Interviewer: The target is a DUF7352 domain-containing protein from Paenibacillus: MPVIHKYVIQPSEQIQHLTVPTGSKIVSCGVQDGQMVMWVMKLEDTFHPDKTDYLRYMVVGTGWPIDGREYFPDFRGTIQIDGYVWHVLEMQKYEWVREDI

The starting minibinder is: DAELDFLIRRSQELNQRLWRLFLRLGGRPAPAPAAGAGAGDPYYYNYYYFSPPPSPEYRRLRALLEEVNRRIEELAREEEERRRQ

Predicted complex (target, then binder):
């Protein structure tokens, strides 16, 4: 049965990671209690309870570059706080630079 | 994978520390184009979000995070390739 968990997030130059059940995804983001947060729908697989995955995400300002070797990310939301605009992106799974480019 | 889980927790701690330190040092995010910045300025789209001079502590933590993230990406790639086989 899926459940939604809240995670406090912050901007970063780097891709950030979470250990989550396989199939989990970011479903929304916003501000709560003065903090930037995202909500992740976590799939609780009672049949395979130890299957995990590594959610890759970014929290970036408008216009920040993203490594061109990444596949196009999934947009998950925009957060406006203190006059700044932040975008939450769910990066694709670990598909790295192809050697034959 | 116990090593990968440990590194992910460490990277989360480092990201939080870096952001708090950046703000404490009076850092500014790179301006969004809609925030009144000139659209043709090449530095508006840069990763630099310090307004004050860089601190050795900030640079040290950023370098550590980069190393941790490099290792995370390596291990995660190996795990994903293993799963595809």
């Amino acid at each position: 049965m899926p459940v939604i968990h809240k995670y406090v997030i912050q901007p970063s130059e780097q891709i950030q990671h979470l250990t989550v059940p396989t199939g989990s995804k970011i479903v929304s983001c916003g501000v709560q209690d003065g903090q930037m947060v995202m909500w992740v729908m976590k799939l609780e697989d009672t049949f395979h309870p130890d299957k995990t995955d590594y959610l890759r995400y970014m929290v970036v300002g408008t216009g920040w570059p993203i490594d061109g070797r990444e596949y196009f990310p999934d947009f998950r939301g925009t957060i406006q706080i203190d006059g700044y605009v932040w975008h939450v992106l769910e990066m694709q799974k670990y598909e790295w630079v192809r050697e034959d480019i | 994978d116990a090593e990968l889980d440990f590194l992910i927790r460490r990277s989360q701690e480092l990201n939080q520390r870096l952001w708090r330190l950046f703000l404490r040092l009076g850092g500014r995010p790179a301006p969004a184009p809609a925030a009144g910045a000139g659209a043709g300025d090449p530095y508006y789209y840069n990763y630099y979000y310090f307004s004050p001079p860089p601190s050795p502590e900030y640079r040290r933590l950023r370098a550590l995070l980069e190393e941790v993230n490099r290792r995370i990406e390596e291990l995660a790639r190996e795990e994903e390739e293993r799963r595809r086989q």

All structures and binding outcomes here are computed predictions, not measurements.

Does Asn15His/Asn69Thr strengthen binding?

Designer: Yes, predicted binding improves, and both substitutions are kept. In the binder's first helix, His15 preserves the hydrogen bond to target Ser12 and extends its packing from Gln16 to Gln10 and Gln14. In the second helix, Thr69 gives up a hydrogen bond to target Gln14. The ring's broader contact may outweigh that loss, though neither substitution is tested alone.

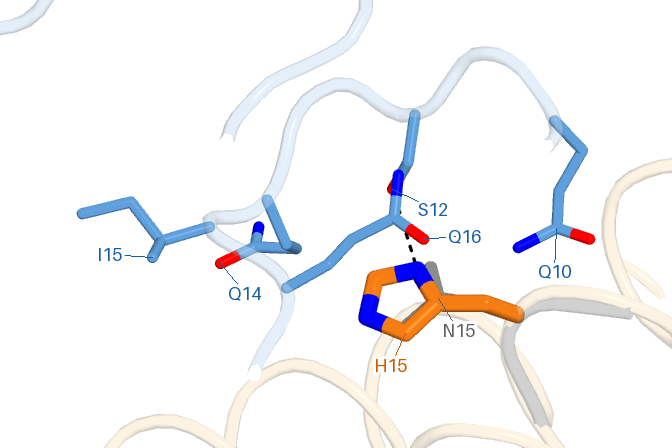
Asn15His near target Gln10, Ser12, Gln14 and Gln16, with the old side chain gray, the new orange and target residues blue. Only one of the repeated predictions is pictured each time, with dashes for its possible hydrogen bonds; the discussion ignores those that don't recur across predictions.

Interviewer: Might Leu65Ala/Thr69Leu bind more poorly?

Designer: Yes, much poorer binding is expected. Leu69 now packs against target Gln14, but Ala65 largely lets go of it. Binder Glu73 also loses its hydrogen bonds to target His17 and Tyr94, which may add to the cost.

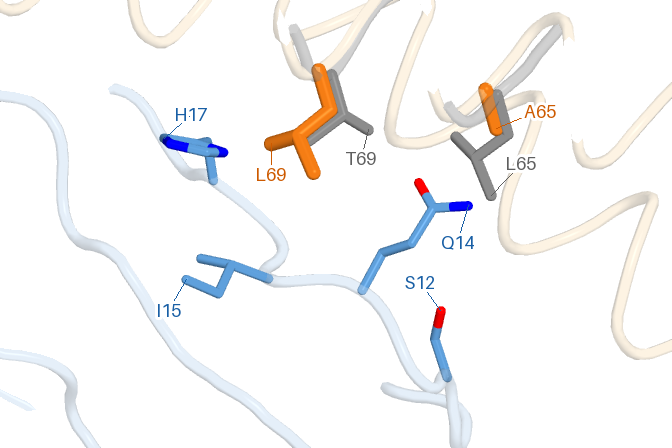
Leu65Ala/Thr69Leu near target Gln14 and His17.

Interviewer: Is the binder improved by Asp5His/Tyr48Phe/Glu79Met?

Designer: It appears so in the predictions, and this becomes the best design so far. His5 retains the hydrogen bond to target Thr19 and adds packing there and against Thr52 and Asp53. Phe48, in the binder's loop, keeps target Trp64 and gains Glu13. Met79 rests on target Tyr54, which glutamate only grazed. Shedding negative charge near target Asp53 may also help, but the credit is shared.

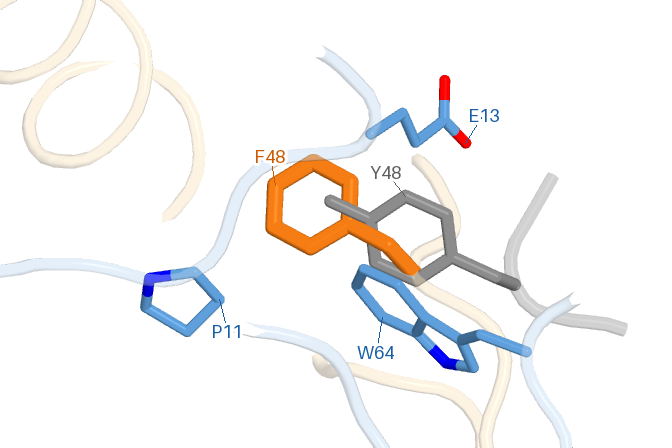
Tyr48Phe near target Pro11, Glu13 and Trp64.

Interviewer: Does Arg28Tyr/Glu73Thr/Ala76Met strengthen binding?

Designer: No, predicted binding gets far weaker. Tyr28 gains packing on target Tyr84, and Met76 on His17, but the binder shifts. Thr73 loses glutamate's hydrogen bond to target His17 and salt bridge with Arg56, a plausible cause, though the extra bulk at 76 could contribute.

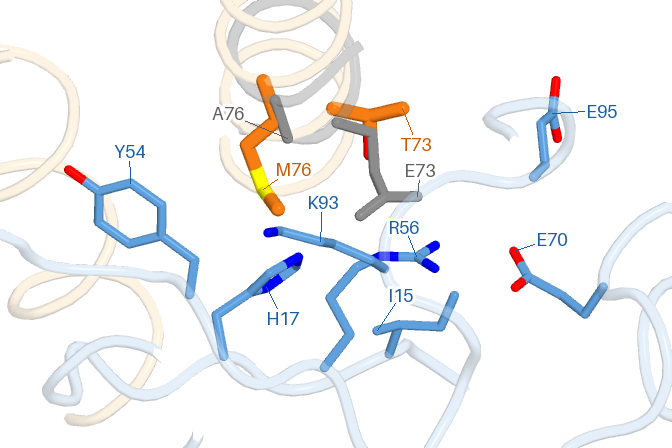
Glu73Thr/Ala76Met near target His17, Tyr54 and Arg56.

Interviewer: Might Gln12Tyr/Tyr47Phe/Glu80Tyr bind more poorly?

Designer: Yes, poorer binding is expected. Tyr12 trades a hydrogen bond to the target's His17 backbone for one to Val8, and Tyr80 trades one to target Tyr54 for one to Asp53. Phe47 keeps its loop contacts and adds target Glu13. The original polar partners may suit the binder better.

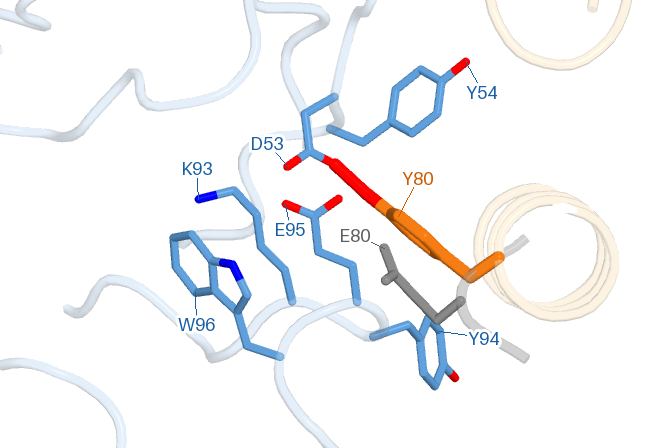
Glu80Tyr near target Asp53, Tyr54 and Tyr94.

Interviewer: Is the binder improved by Asn46Gly/Glu66Ile?

Designer: It appears not; predicted binding is about the same. Gly46 only brushes target Glu13. Ile66 packs against target Gln14, perhaps offset by binder His15 losing its bond to Ser12 and Phe48 leaving Glu13.

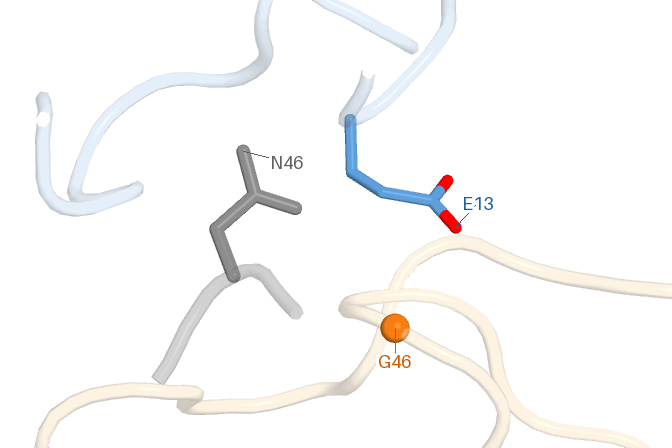
Asn46Gly near target Glu13, with the old binder overlaid on the new pose.

Interviewer: Does Asp1Asn/Glu81Arg strengthen binding?

Designer: No, predicted binding stays about the same. Neither original residue has a lasting target contact, and of the replacements only Arg81 grazes it, at Trp96.

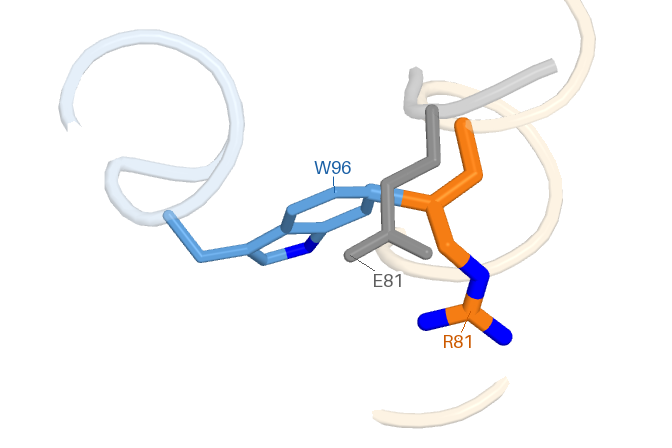
Glu81Arg near target Trp96.

Interviewer: Might Gln16Arg/Ala30Val bind more poorly?

Designer: No; modelled binding is similar. Arg16, like glutamine, hardly reaches target Gln10. Val30 gains a backbone hydrogen bond to target Trp64, and binder Asn46 bonds to Glu13, so the contacts don't explain the lack of improvement.

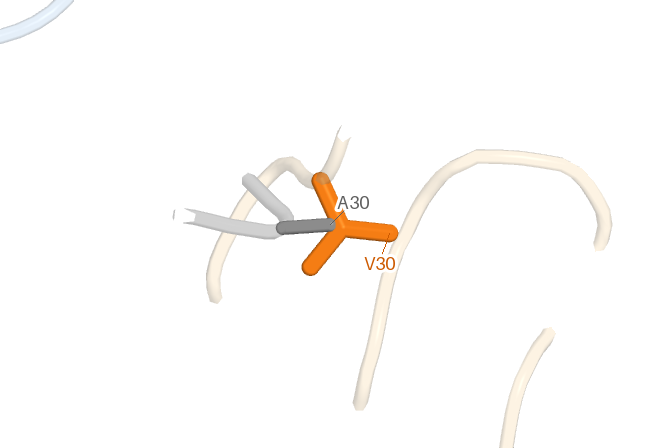
Ala30Val, with no target residue close enough to draw.

Interviewer: Is the binder improved by Glu81Ser/Arg83Lys?

Designer: It appears not; the prediction hardly changes. Position 81 stays clear of the target. Lys83 reproduces arginine's salt bridge with target Asp53 and its proximity to the positive Lys93, so either basic residue seems to serve.

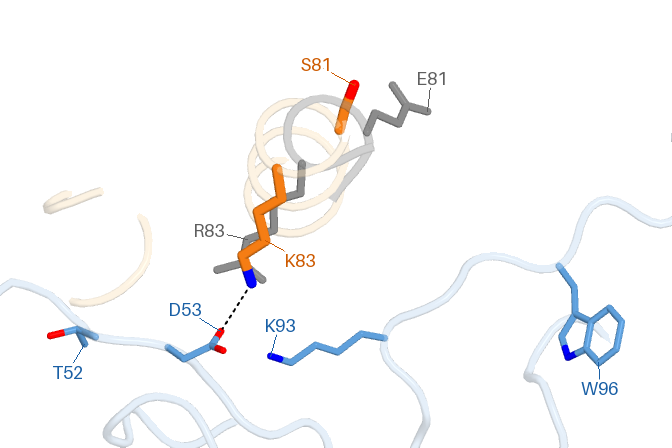
Glu81Ser/Arg83Lys near target Asp53, Lys93 and Trp96.

Interviewer: Does Arg28Leu/Glu73Lys strengthen binding?

Designer: No, predicted binding is far weaker, and the binder can't be placed reliably. Lysine would put a positive charge where glutamate paired with target Arg56. Both Glu73 replacements come with a change at Arg28, but that residue only skims target Tyr84, making Glu73 the likelier cause.

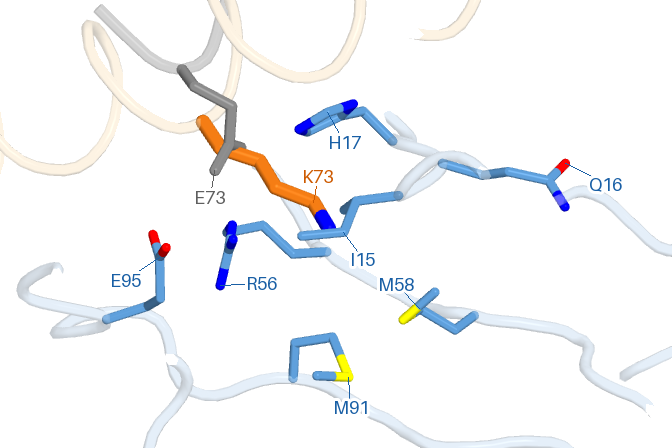
Glu73Lys overlaid on the earlier pose, near target His17 and Arg56.

Interviewer: Might Leu4Tyr/Glu66Pro/Arg77Asn bind more poorly?

Designer: Yes, poorer binding is expected. Tyr4 gains packing on target Tyr54, but Asn77 loses arginine's salt bridge with Glu99. Position 66 remains marginal to the interface, although proline, lacking a backbone amide hydrogen, could disturb the second helix.

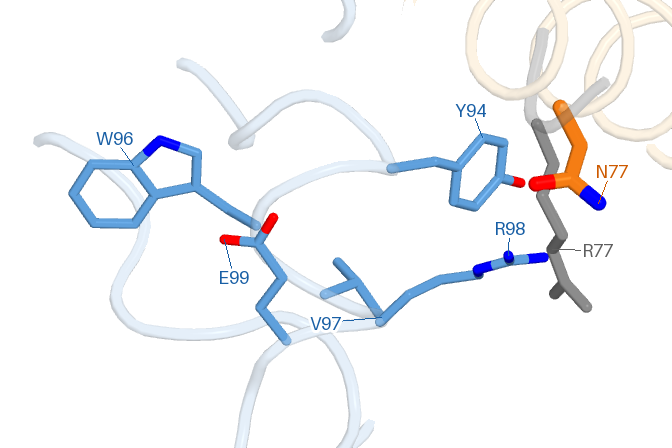
Arg77Asn near target Tyr94, Arg98 and Glu99.

Interviewer: Is the binder improved by Gln16Asn/Asn46Ser/Phe48Met?

Designer: It appears not; predicted binding is similar. Positions 16 and 46 remain peripheral. Met48 keeps target Trp64 while exchanging Glu13 for Pro11 and Ser12, suggesting that a flexible nonpolar chain can replace the ring.

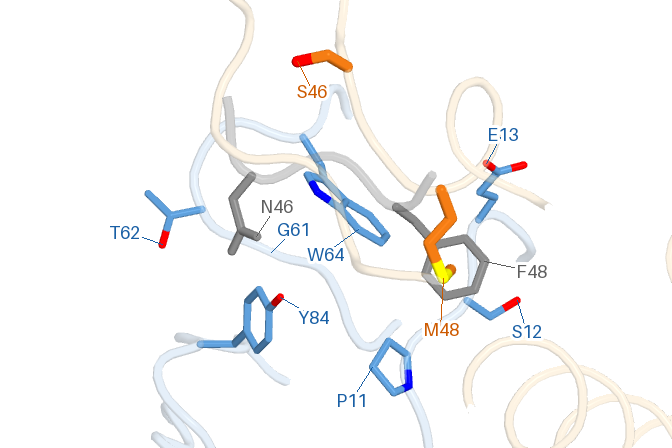
Asn46Ser/Phe48Met near target Pro11, Ser12, Glu13 and Trp64.

Interviewer: Does Trp19Val/Ala76Tyr/Arg83His strengthen binding?

Designer: No, predicted binding falls sharply, with no dependable placement of the binder. Valine is probably too small to span target Gln10, Pro11 and Trp86 as tryptophan did. Tyr76 could crowd target Tyr54, and mostly neutral histidine is a poor salt-bridge partner for Asp53. Any of these could be responsible.

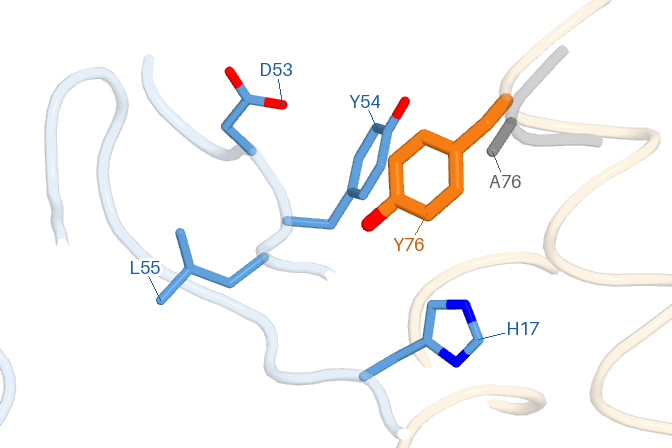
Ala76Tyr overlaid on the earlier pose, near target His17 and Tyr54.

Interviewer: Might Gln16Leu/Glu80Met bind more poorly?

Designer: Yes, poorer binding is expected. Leu16 gains packing on target Gln10, and Met80 keeps Tyr94 but loses the hydrogen bond to Tyr54. Binder His5 also switches its bond from target Thr19 to Tyr54. These polar losses may outweigh the packing.

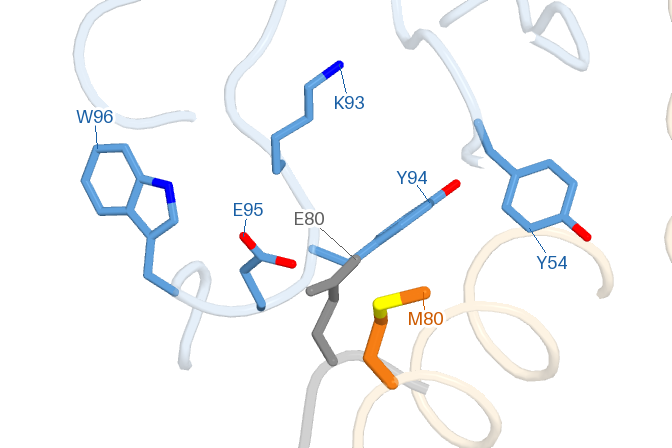
Glu80Met near target Tyr54 and Tyr94.

Interviewer: Is the binder improved by Pro29Ala/Asn46Leu/Glu80Val?

Designer: It appears not; predicted binding worsens. Ala29 gives up proline's packing against target Tyr84 and Trp86, Leu46 merely brushes Trp64, and Val80 cannot bond to Tyr54. The binder shifts, perhaps because both its loop and its second helix lose support.

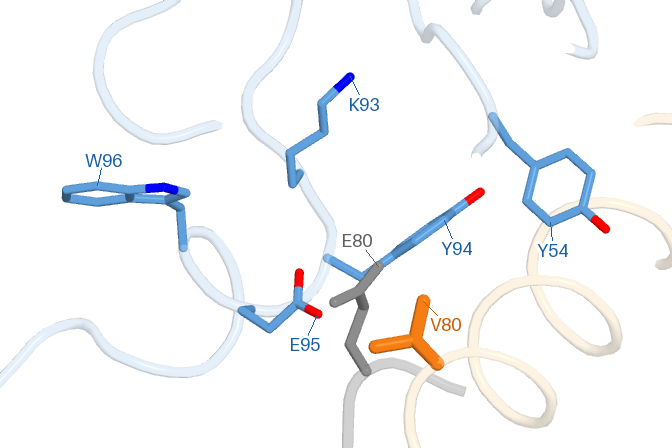
Glu80Val near target Tyr54, Tyr94 and Glu95.

Interviewer: Does Leu4Phe/Arg84Thr strengthen binding?

Designer: No, modelled binding stays about the same. Phe4 packs more fully against target Tyr54, while Thr84 drops a glancing contact with Tyr94. As with tyrosine, a ring at position 4 brings no evident benefit.

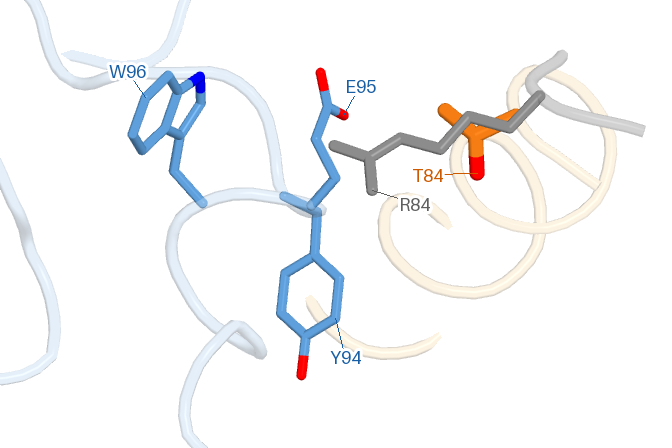
Arg84Thr near target Tyr94 and Trp96.

Interviewer: Might Pro29Ile/Glu80Asp bind more poorly?

Designer: No; similar binding is expected. Ile29 preserves packing on target Tyr84 and Trp86, adding a backbone hydrogen bond to Tyr84. Asp80 gains a salt bridge with target Lys93, though it sits near the negative Asp53 and Glu95. It also keeps the Tyr54 hydrogen bond that tyrosine, methionine and valine all lose, hinting that this bond matters.

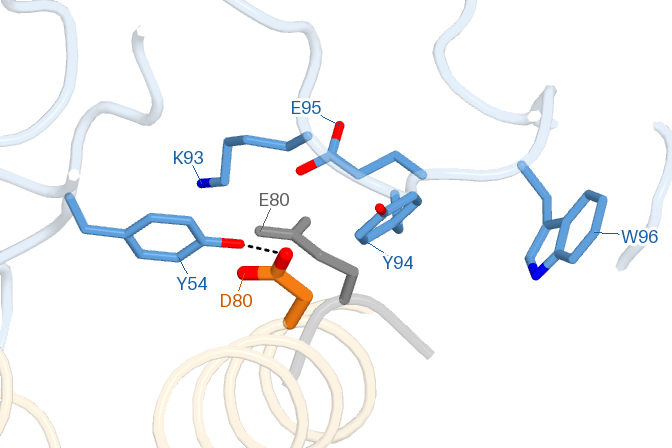
Glu80Asp near target Tyr54, Lys93 and Glu95.

Interviewer: Which design is best overall?

Designer: The one from the third step, carrying Asp5His/Asn15His/Tyr48Phe/Asn69Thr/Glu79Met. It has a confidently modelled interface and is predicted to bind far better than the start: DAELHFLIRRSQELHQRLWRLFLRLGGRPAPAPAAGAGAGDPYYYNYFYFSPPPSPEYRRLRALLEEVTRRIEELAREMEERRRQ

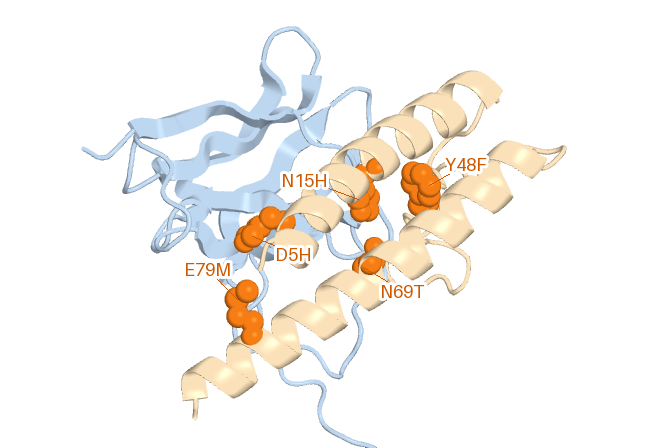
The final complex, with the target pale blue, the binder pale orange and changed side chains as orange spheres.

Interviewer: What does this target want from a binder?

Designer: The predictions favor the following, with the caution that every step changes several positions together.

In the binder's first helix, they favor histidines at 5 and 15, which combine hydrogen bonding with packing around target Thr19 and Ser12. Gln12 bonds to the target's His17 backbone, and a large aromatic at 19 covers Pro11 and Trp86. The loop suits proline or isoleucine at 29, against target Tyr84 and Trp86, and rings at 47 and 48 against Trp64, with methionine tolerated at 48.

In the second helix, they favor Leu65 against target Gln14 and Glu73 facing His17 and Arg56. Target Tyr54 is best met by a small residue at 76, methionine at 79 and an acidic hydrogen-bond partner at 80. Positive charges at 77 and 83 pair with target Glu99 and Asp53.

Avoid removing or reversing the charge at 73, shrinking 19, 29 or 65, enlarging 76, or putting proline mid-helix. Binder positions 1, 16, 46, 81 and 84 appear tolerant, and extra packing seems a poor exchange for established hydrogen bonds and salt bridges.